# Fitting a nanobody to gluconokinase

How can one small protein complement a surface that is both charged and oily? This site on gluconokinase from Hyphomicrobiales mixes acidic and basic side chains with glycine-rich loops, methionines and aromatic rings. A binder must supply polar partners and nonpolar cover without crowding any of them.

The target sequence is MKQAIIVMGVSGCGKSTVGEELAEQLGVPFMEGDKLHPQSNVDKMAAGQPLNDDDRWPWLDLVGAELHKGYEADGIVVSCSALKKTYRDRLRDACGGPLAFVYLEGSEALLTERMGARTGHFMPLSLLQTQLATLEVPTGEPGVVTVSIAATPEEITENALKGLTAL

The starting binder, a 117-residue nanobody, is QVQLAESGGGLVQPGGSLRLSCSASGGISNFDVTGWYRQAPGKQRELVASIFNIPGGYTNYADSVKGRFTISRDNVEKRVYLEMNNLKPEDTAVYYCNADALGRDYWGQGTQVTVSS

Modelled complex:
Amino acid sequence: MKQAIIVMGVSGCGKSTVGEELAEQLGVPFMEGDKLHPQSNVDKMAAGQPLNDDDRWPWLDLVGAELHKGYEADGIVVSCSALKKTYRDRLRDACGGPLAFVYLEGSEALLTERMGARTGHFMPLSLLQTQLATLEVPTGEPGVVTVSIAATPEEITENALKGLTAL
Amino acid sequence: QVQLAESGGGLVQPGGSLRLSCSASGGISNFDVTGWYRQAPGKQRELVASIFNIPGGYTNYADSVKGRFTISRDNVEKRVYLEMNNLKPEDTAVYYCNADALGRDYWGQGTQVTVSS
């Protein structure tokens, strides 16, 4: 089956890990959407400056182009935070066909634990809180599979696959 | 299963440089955080540097290595590097690559770095 799939959620929820495993099981390519940022966005983020929507549109168009190319081929899985509905709608329009979203859902407490706090790897809690405040929860939108990360990596991927099949 | 492999260790004079490399096999190469730890004989393993897989990147360093060591990620080669400059005898240790995804830790077998006059 041809499938264009976004794995979405806040930073640290495992988008790339789940996305890579999902792509492996589906026999399709995996791409990290964050690697598609124009250099100007990369520079801005490296300087600690937040992106605005005008910064995001060219990036989202590049992600959408990869989704379209994959949809025309044998399928693709792309990781992308896709935190706002307007971003998701832009990706839907650009894909040129059905686009599925696997939303990785977790509480702030669980996300903090999973970001490696137990081993001394620390990222500022404020970054996570900002991402959660930005998130417009996609559950109920067309093509969305909501998967809790309160499970093992294998269970998360299995639940994503089951949800995708049920669409 | 995911396995991490380190390379680039060796013997170097004080003030010298080394570049450590870490790669993953076993199907997963995209981790939430990757880092380097070290353990000198008779000491506890300590964090040296870490890099998070987030937009713009976020890096963290132990105070003892700031300004001398640089962690980086090559997304094409799927490798994480530790550039170690101005090495001191105190940097002598086994260096371990570590990666974390969805609450699971993965560790390499370690590579020896020896700084000796």
């Amino acid at each position: 089956m041809k499938q264009a799939i976004i794995v979405m959620g806040v930073s640290g929820c495992g988008k790339s890990t789940v996305g890579e495993e999902l792509a492996e099981q589906l026999g399709v390519p995996f791409m990290e959407g964050d690697k598609l940022h124009p250099q100007s966005n990369v520079d801005k983020m490296a300087a600690g400056q937040p992106l605005n929507d005008d910064d995001r549109w060219p990036w989202l168009d590049l992600v959408g182009a990869e989704l379209h190319k994959g949809y025309e081929a044998d399928g693709i899985v792309v990781s992308c935070s896709a935190l706002k509905k307007t971003y998701r709608d832009r990706l839907r329009d650009a894909c040129g066909g059905p686009l599925a979203f696997v939303y990785l859902e977790g509480s702030e407490a669980l996300l903090t634990e999973r970001m490696g706090a137990r081993t001394g790897h620390f990222m500022p809690l404020s970054l996570l809180q900002t991402q959660l405040a930005t998130l417009e929860v996609p559950t109920g939108e067309p093509g969305v599979v909501t998967v809790s990360i309160a499970a093992t990596p294998e269970e998360i991927t299995e639940n994503a696959l089951k949800g995708l099949t049920a669409l | 299963q995911v396995q991490l492999a380190e390379s680039g260790g060796g013997l170097v004079q004080p003030g010298g440089s080394l570049r450590l490399s870490c790669s993953a096999s076993g199907g997963i190469s995209n981790f939430d955080v990757t880092g380097w730890y070290r353990q000198a004989p008779g000491k506890q393993r300590e964090l040296v540097a870490s890099i998070f897989n987030i937009p713009g990147g976020y890096t963290n360093y132990a105070d003892s290595v700031k300004g001398r060591f640089t962690i980086s990620r090559d997304n094409v080669e799927k490798r994480v590097y530790l550039e170690m400059n101005n090495l001191k005898p105190e940097d002598t240790a086994v260096y371990y690559c570590n990666a974390d995804a969805l609450g699971r830790d993965y560790w390499g077998q370690g590579t020896q770095v020896t700084v000796s006059s």

Residues are numbered sequentially along each chain, without an antibody numbering scheme. None of these binders has been made or tested; all structures and outcomes are computed. Each round makes two replacements in the parent, the best design so far.

## Round 1

What does Phe31Ser + Pro55Lys do to binding?

It is predicted to impair binding severely. In the parent, CDR1's Phe31 only grazes the target's Thr17, while CDR2's Pro55 rests against its Asp34 and Met45. The variant has no reliable pose. Losing a rigid proline or a bulky ring could unsettle either loop, and neither replacement is kept.

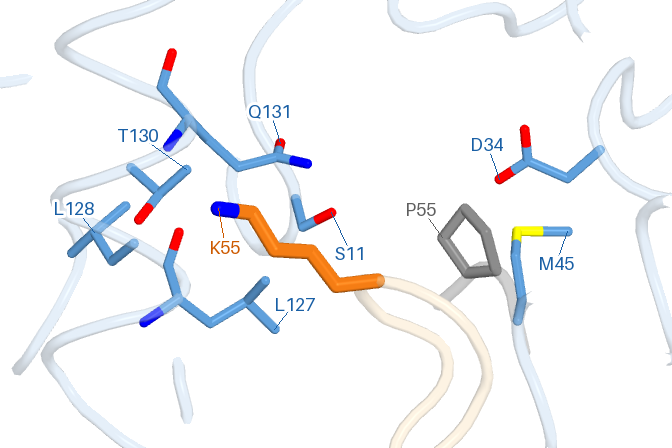
Pro55Lys, laid onto the parent's pose near Asp34 and Met45, with the old side chain gray, the new one orange and target residues blue, as in all close-ups. These views use one predicted model apiece and draw its polar contacts as dashes; the text goes by what most predictions agree on, which may be fewer bonds.

## Round 2

What is the binding outcome of Ser50Ala + Asp105Phe?

A predicted reduction, so the parent stays. CDR3's Asp105 forms a salt bridge with the target's Arg118; phenylalanine lies against that arginine but cannot balance its charge. In CDR2, Ala50 loses serine's contact with the target's His121. The binder's Val33 and Tyr37 also leave His121, and Tyr37 loses a hydrogen bond to the target's Thr119 backbone. The lost charge pair plausibly contributes.

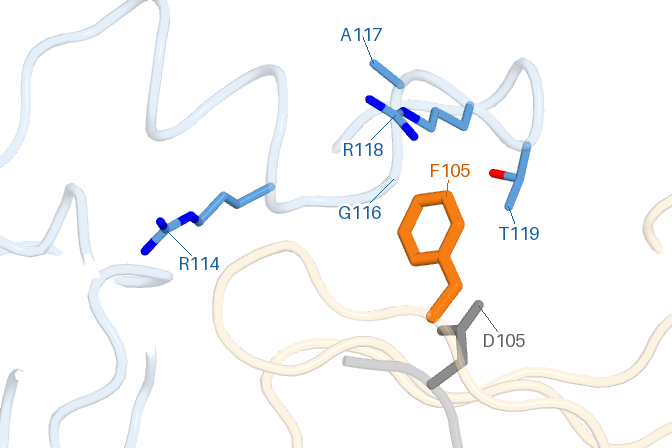
Asp105Phe beside the target's Arg118 and Thr119.

## Round 3

Is binding tighter, looser or the same with Ile54Leu + Gly56Arg?

Much looser, by prediction, and the pair is dropped. The parent's Ile54 in CDR2 sits against the target's Ser11 and Met123, and Gly56 skims its Met45 and Ala46. Arginine may crowd that space or restrict the loop, but the variant's placement is too uncertain to tell.

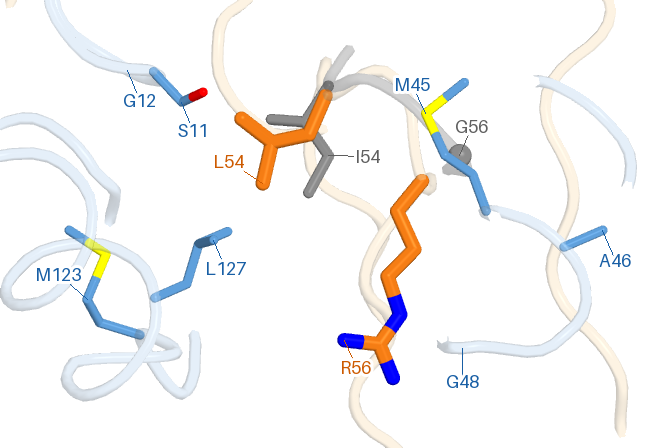
Ile54Leu + Gly56Arg near the target's Ser11, Met45, Ala46 and Met123.

## Round 4

Is Asp32Leu + Val33Trp better than the parent, worse or the same?

Far worse in predicted binding, with no dependable pose, so both are discarded. In the parent's CDR1, Asp32 lies at the edge of the target's Gly12, Gly14 and Thr17, and Val33 touches its His121. Leucine cannot accept hydrogen bonds from exposed backbone as aspartate can, and tryptophan may simply be too large.

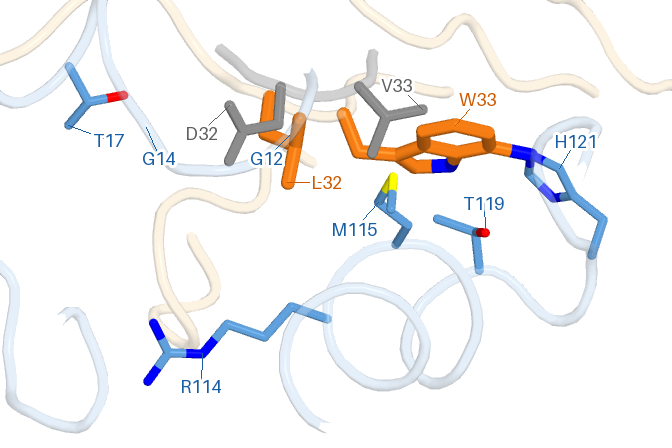
Asp32Leu + Val33Trp near the target's Gly12, Gly14, Thr17 and His121.

## Round 5

How does Gly35Glu + Phe52Tyr affect binding?

It leaves predicted binding about unchanged, and the parent stands. The binder's Gly35 hardly reaches the target's His121, whereas Glu35 makes a salt bridge with its Arg118. CDR2's Tyr52 keeps phenylalanine's contacts with the target's Phe122 and Met123, trading His121 for Met115. The binder's Val33 and Tyr37 lose the same contacts as in round 2, which may offset the new bridge.

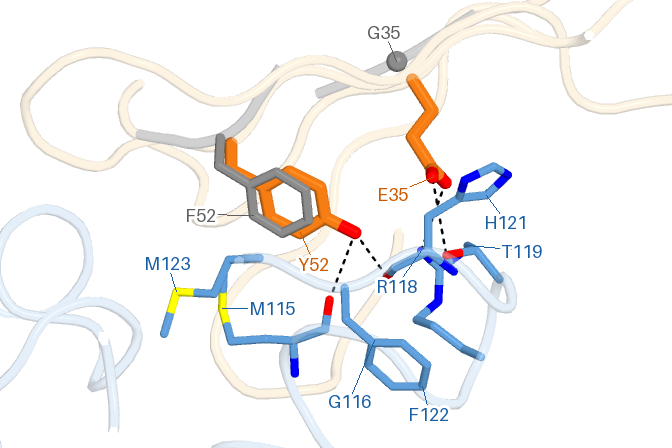
Gly35Glu + Phe52Tyr with the target's Met115, Arg118, His121, Phe122 and Met123.

## Round 6

What outcome follows from Gly27Ala + Gly103Val?

A reduction in predicted binding, and neither is retained. CDR1's Gly27 brushes the target's Glu20, while the backbone of CDR3's Gly103 hydrogen-bonds to its Arg118. Glycine permits backbone angles that other residues resist, so either loop might be strained; no trustworthy pose is available to check.

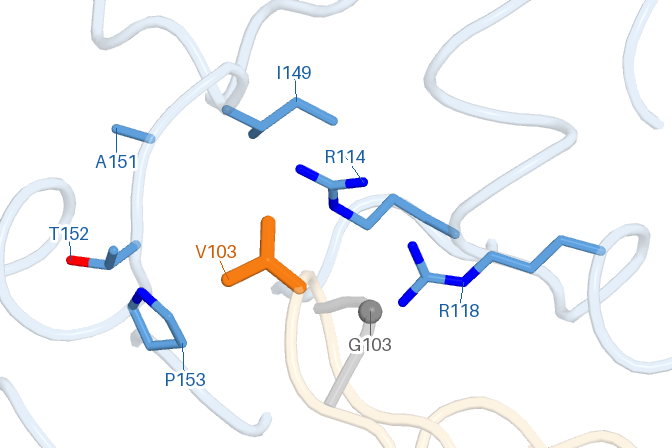
Gly103Val near the target's Arg114, Arg118 and Pro153.

## Round 7

Does Ile28Asn + Asn30Gly give tighter, looser or the same binding?

Tighter, the prediction says, and this becomes the parent. CDR1's Ile28 barely meets the target's Glu20 and Glu21. Asn28 lies against the target's Thr17 and Glu20 and hydrogen-bonds to the Thr17 backbone. Gly30 gives up asparagine's side-chain contacts with Ser16, Glu20 and Glu32, but keeps its backbone bonds and adds a backbone-to-backbone bond with Thr17.

The binder's Asn53 loses a hydrogen bond to the target's Glu32. A closer, more polar fit of CDR1 against the helix seems to outweigh these losses, though the two replacements cannot be judged separately.

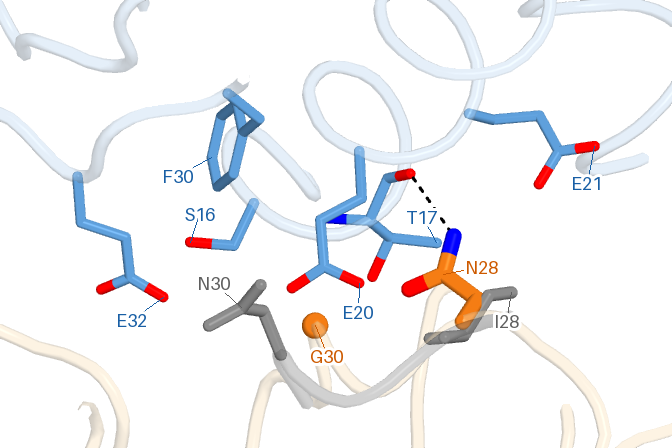
Ile28Asn + Asn30Gly beside the target's Ser16, Thr17, Glu20 and Glu21.

## Round 8

Does Phe52Ile + Ile54Leu bind better, worse or the same?

Worse, as modelled, so the parent remains. The binder's Phe52 spans the target's Met115, His121, Phe122 and Met123; Ile52 reaches only Met123 and Pro124. Leu54 keeps the target's Ser11 but swaps Met123 for Leu127. The binder's Val33 and Tyr58 gain contacts, while Gly30 and Asn53 each lose a hydrogen bond and Asn75 leaves the target's Lys35. A branched chain probably covers this patch less well than a ring.

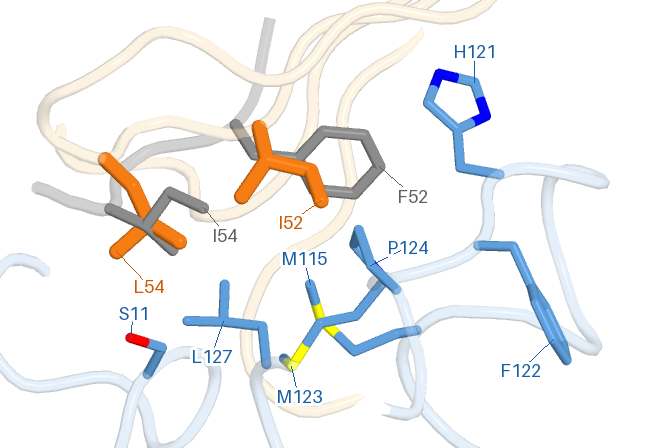
Phe52Ile + Ile54Leu among the target's Ser11, Phe122, Met123, Pro124 and Leu127.

## Round 9

What effect does Gly35Arg + Gly103Lys have on binding?

It is expected to impair binding greatly, and both are rejected. In this parent, Gly35 is only just in reach of the target's His121, and Gly103 of its Arg114 and Arg118. The variant lacks a credible pose. Long positive side chains near those arginines could bring repulsion and crowding, consistent with glutamate being tolerated at position 35 in round 5.

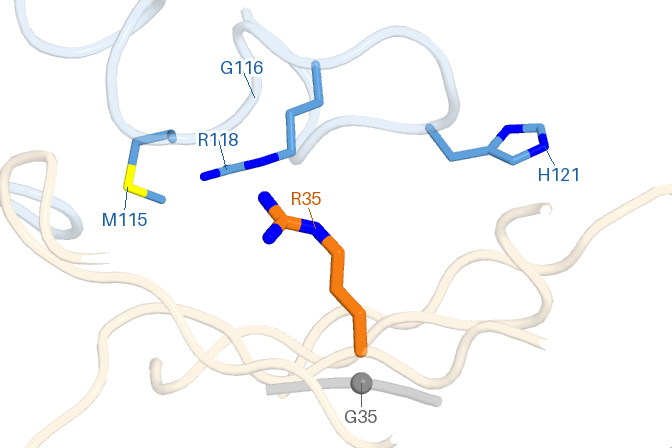
Gly35Arg near the target's Arg118 and His121.

## Round 10

What is the result of Ser50Lys + Arg104Gln?

A large predicted reduction, leaving the parent in place. Its Ser50 hydrogen-bonds to the target's His121, and CDR3's Arg104 leans on the target's Pro153 while pairing with Glu154. Glutamine cannot form that salt bridge, and lysine may bury an unpaired charge. With no settled pose, either explanation is tentative.

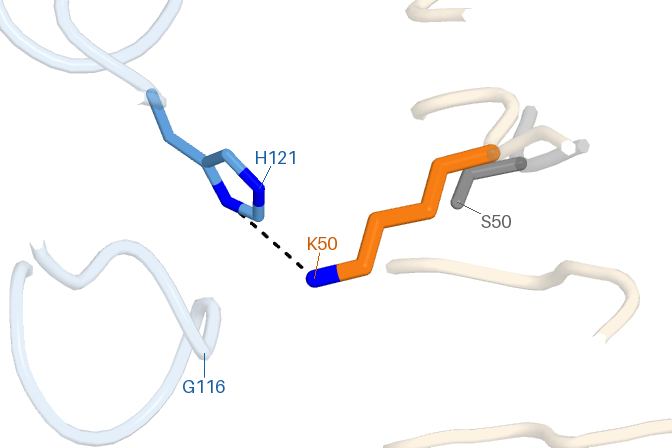
Ser50Lys near the target's Gly116 and His121.

## Round 11

Tighter, looser or the same: how does Ser29Gly + Phe52Leu bind?

Looser in the model, so it is set aside. CDR1's Gly29 keeps the backbone hydrogen bond to the target's Glu20 but loses serine's side-chain bond. Leu52 retains the target's Met115, His121 and Met123 but misses Phe122, although the binder's Val33 gains Met115. As in round 8, removing the ring at position 52 accompanies both a lost Phe122 contact and a poorer result.

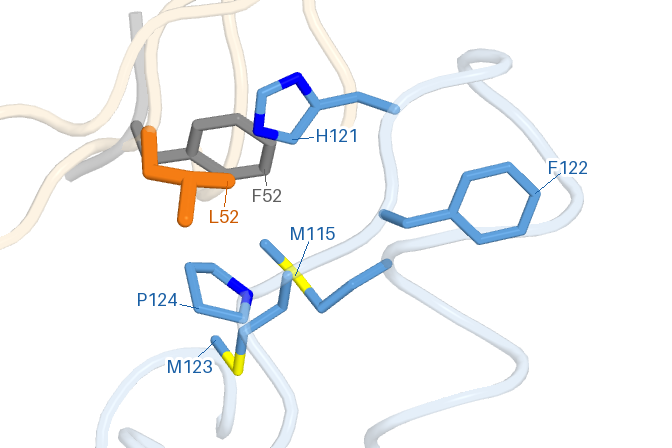
Phe52Leu near the target's Met115, His121, Phe122 and Met123.

## Round 12

Compared with the parent, is Asn28Thr + Asp100Asn better, worse or the same?

About the same in predicted binding, so the parent is kept. The binder's Thr28 still touches the target's Thr17, but hydrogen-bonds to Glu20 instead of the Thr17 backbone. CDR3's Asp100, salt-bridged to the target's Arg118 in the starting design, is only loosely near it in this parent; Asn100 rests on the target's Gly116. One polar bond replaces another, and the removed charge apparently contributes little.

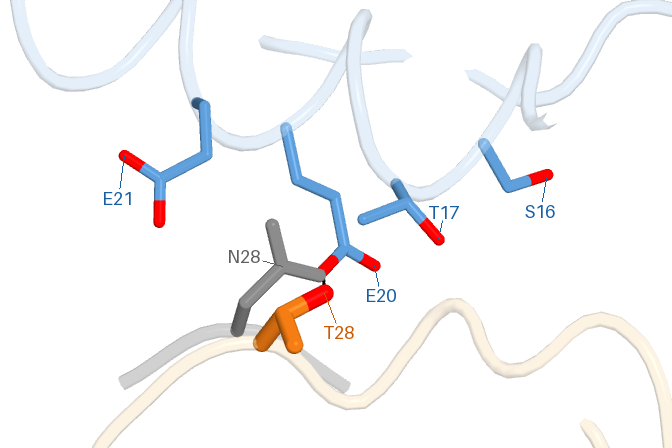
Asn28Thr beside the target's Thr17 and Glu20.

## Round 13

What does Asp32Trp + Leu102Arg do to binding?

It impairs predicted binding sharply and is not carried forward. CDR3's Leu102 nestles among the target's Gly14, Thr17, Pro153 and Ile156, a largely nonpolar niche likely to disfavor arginine. The binder's Asp32 only skirts the target's Gly12, Gly14 and Arg114, but tryptophan may not fit there. The model cannot place the variant with confidence.

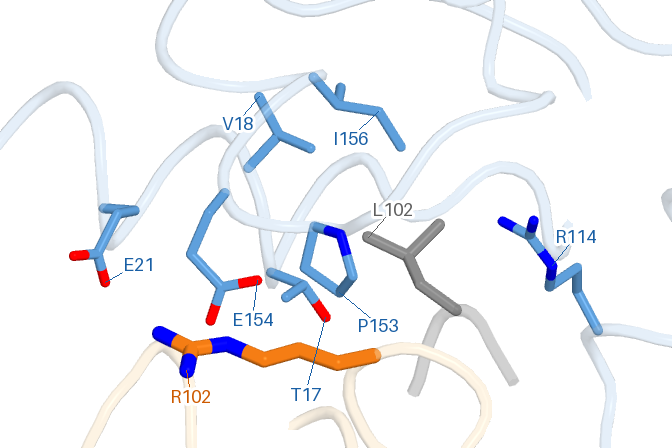
Leu102Arg, laid onto the parent's pose near the target's Thr17, Pro153 and Ile156.

## Round 14

What is the binding outcome of Ser29Thr + Ile54Phe?

A predicted improvement, giving a new parent. The binder's Phe54 keeps isoleucine's contacts with the target's Ser11 and Met123 and adds Met115. Aromatic rings pack well against methionine, which may explain the gain. Thr29 holds only the backbone bond to the target's Glu20, as Gly29 does in round 11, so serine's side-chain bond appears dispensable.

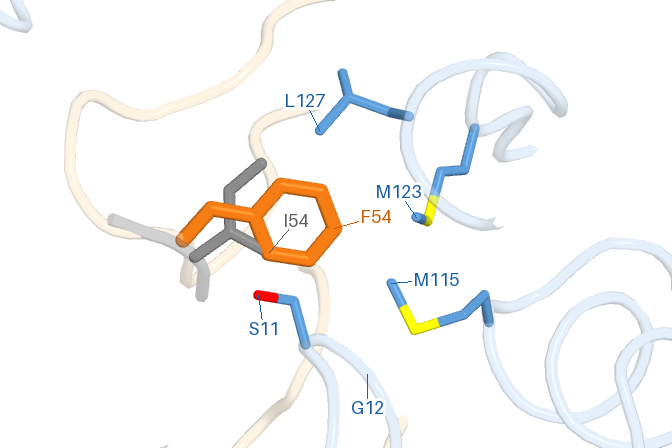
Ile54Phe among the target's Ser11, Met115 and Met123.

## Round 15

Is binding tighter, looser or the same with Ser50Met + Asn98Leu?

Tighter, as computed, and both are kept. The parent's Ser50 and CDR3's Asn98 engage the target's His121, the latter through a hydrogen bond. Met50 instead lies against the target's Phe122, and Leu98 against Arg118. The binder's Val33 and Tyr37 also leave His121: Val33 and Leu47 now meet the target's Thr119, and Tyr37 moves its hydrogen bond from the Thr119 backbone to that of Arg118.

This stretch of the target seems to settle against a more hydrophobic surface. Methionine offers reach that alanine lacks, without lysine's charge, though its contribution is not isolated.

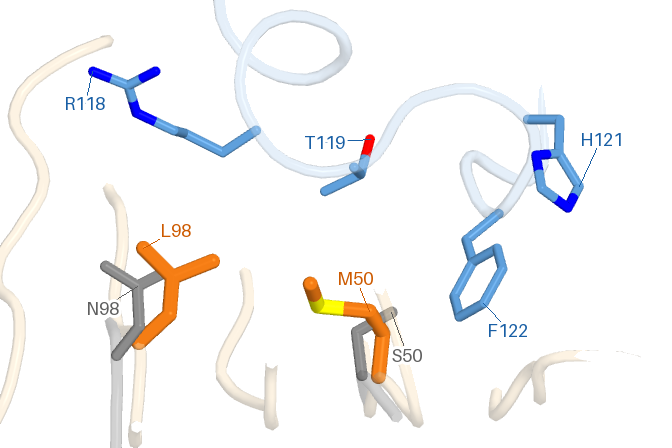
Ser50Met + Asn98Leu with the target's Arg118, Thr119, His121 and Phe122.

## The final design

The best design carries Ile28Asn + Ser29Thr + Asn30Gly + Ser50Met + Ile54Phe + Asn98Leu. It is predicted to bind far better than the starting nanobody, with a confidently modelled interface.

Its sequence is QVQLAESGGGLVQPGGSLRLSCSASGGNTGFDVTGWYRQAPGKQRELVAMIFNFPGGYTNYADSVKGRFTISRDNVEKRVYLEMNNLKPEDTAVYYCLADALGRDYWGQGTQVTVSS

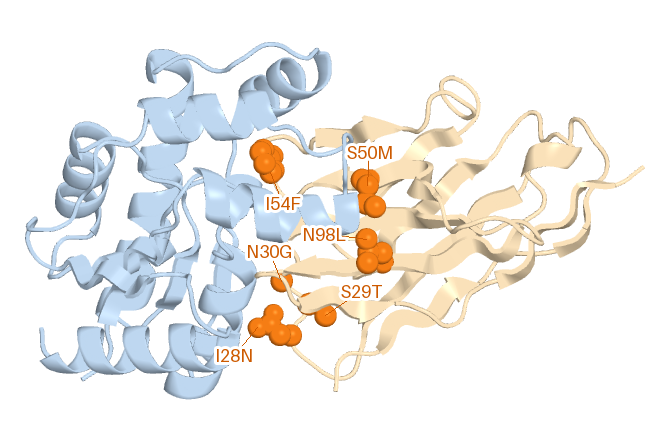
The final complex, with the target pale blue, the binder pale orange and side chains that differ from the start as orange spheres.

## What this target wants

At the target's Thr17 and Glu20, the predictions favor a small polar residue at binder position 28, asparagine or threonine, with backbone hydrogen bonds from Thr29 and Gly30. Nearby, the binder's Asp32 bonds to the target's Gly14 backbone.

Around the target's Met115, Phe122, Met123, Pro124 and Leu127, they favor aromatic rings at binder positions 52 and 54, supported by Met50 and Tyr58. In CDR3, they favor Leu102 in the niche by the target's Pro153 and Ile156, Leu98 along Arg118, and two charge pairs: the binder's Arg104 with Glu154 and Asp105 with Arg118.

They argue against bulky nonpolar replacements at binder positions 32 and 33, larger residues at Gly103, branched chains at 52, and positive charge at 35, 50, 55, 56 or 102. Because every round changes two residues, these preferences for individual positions remain inferences.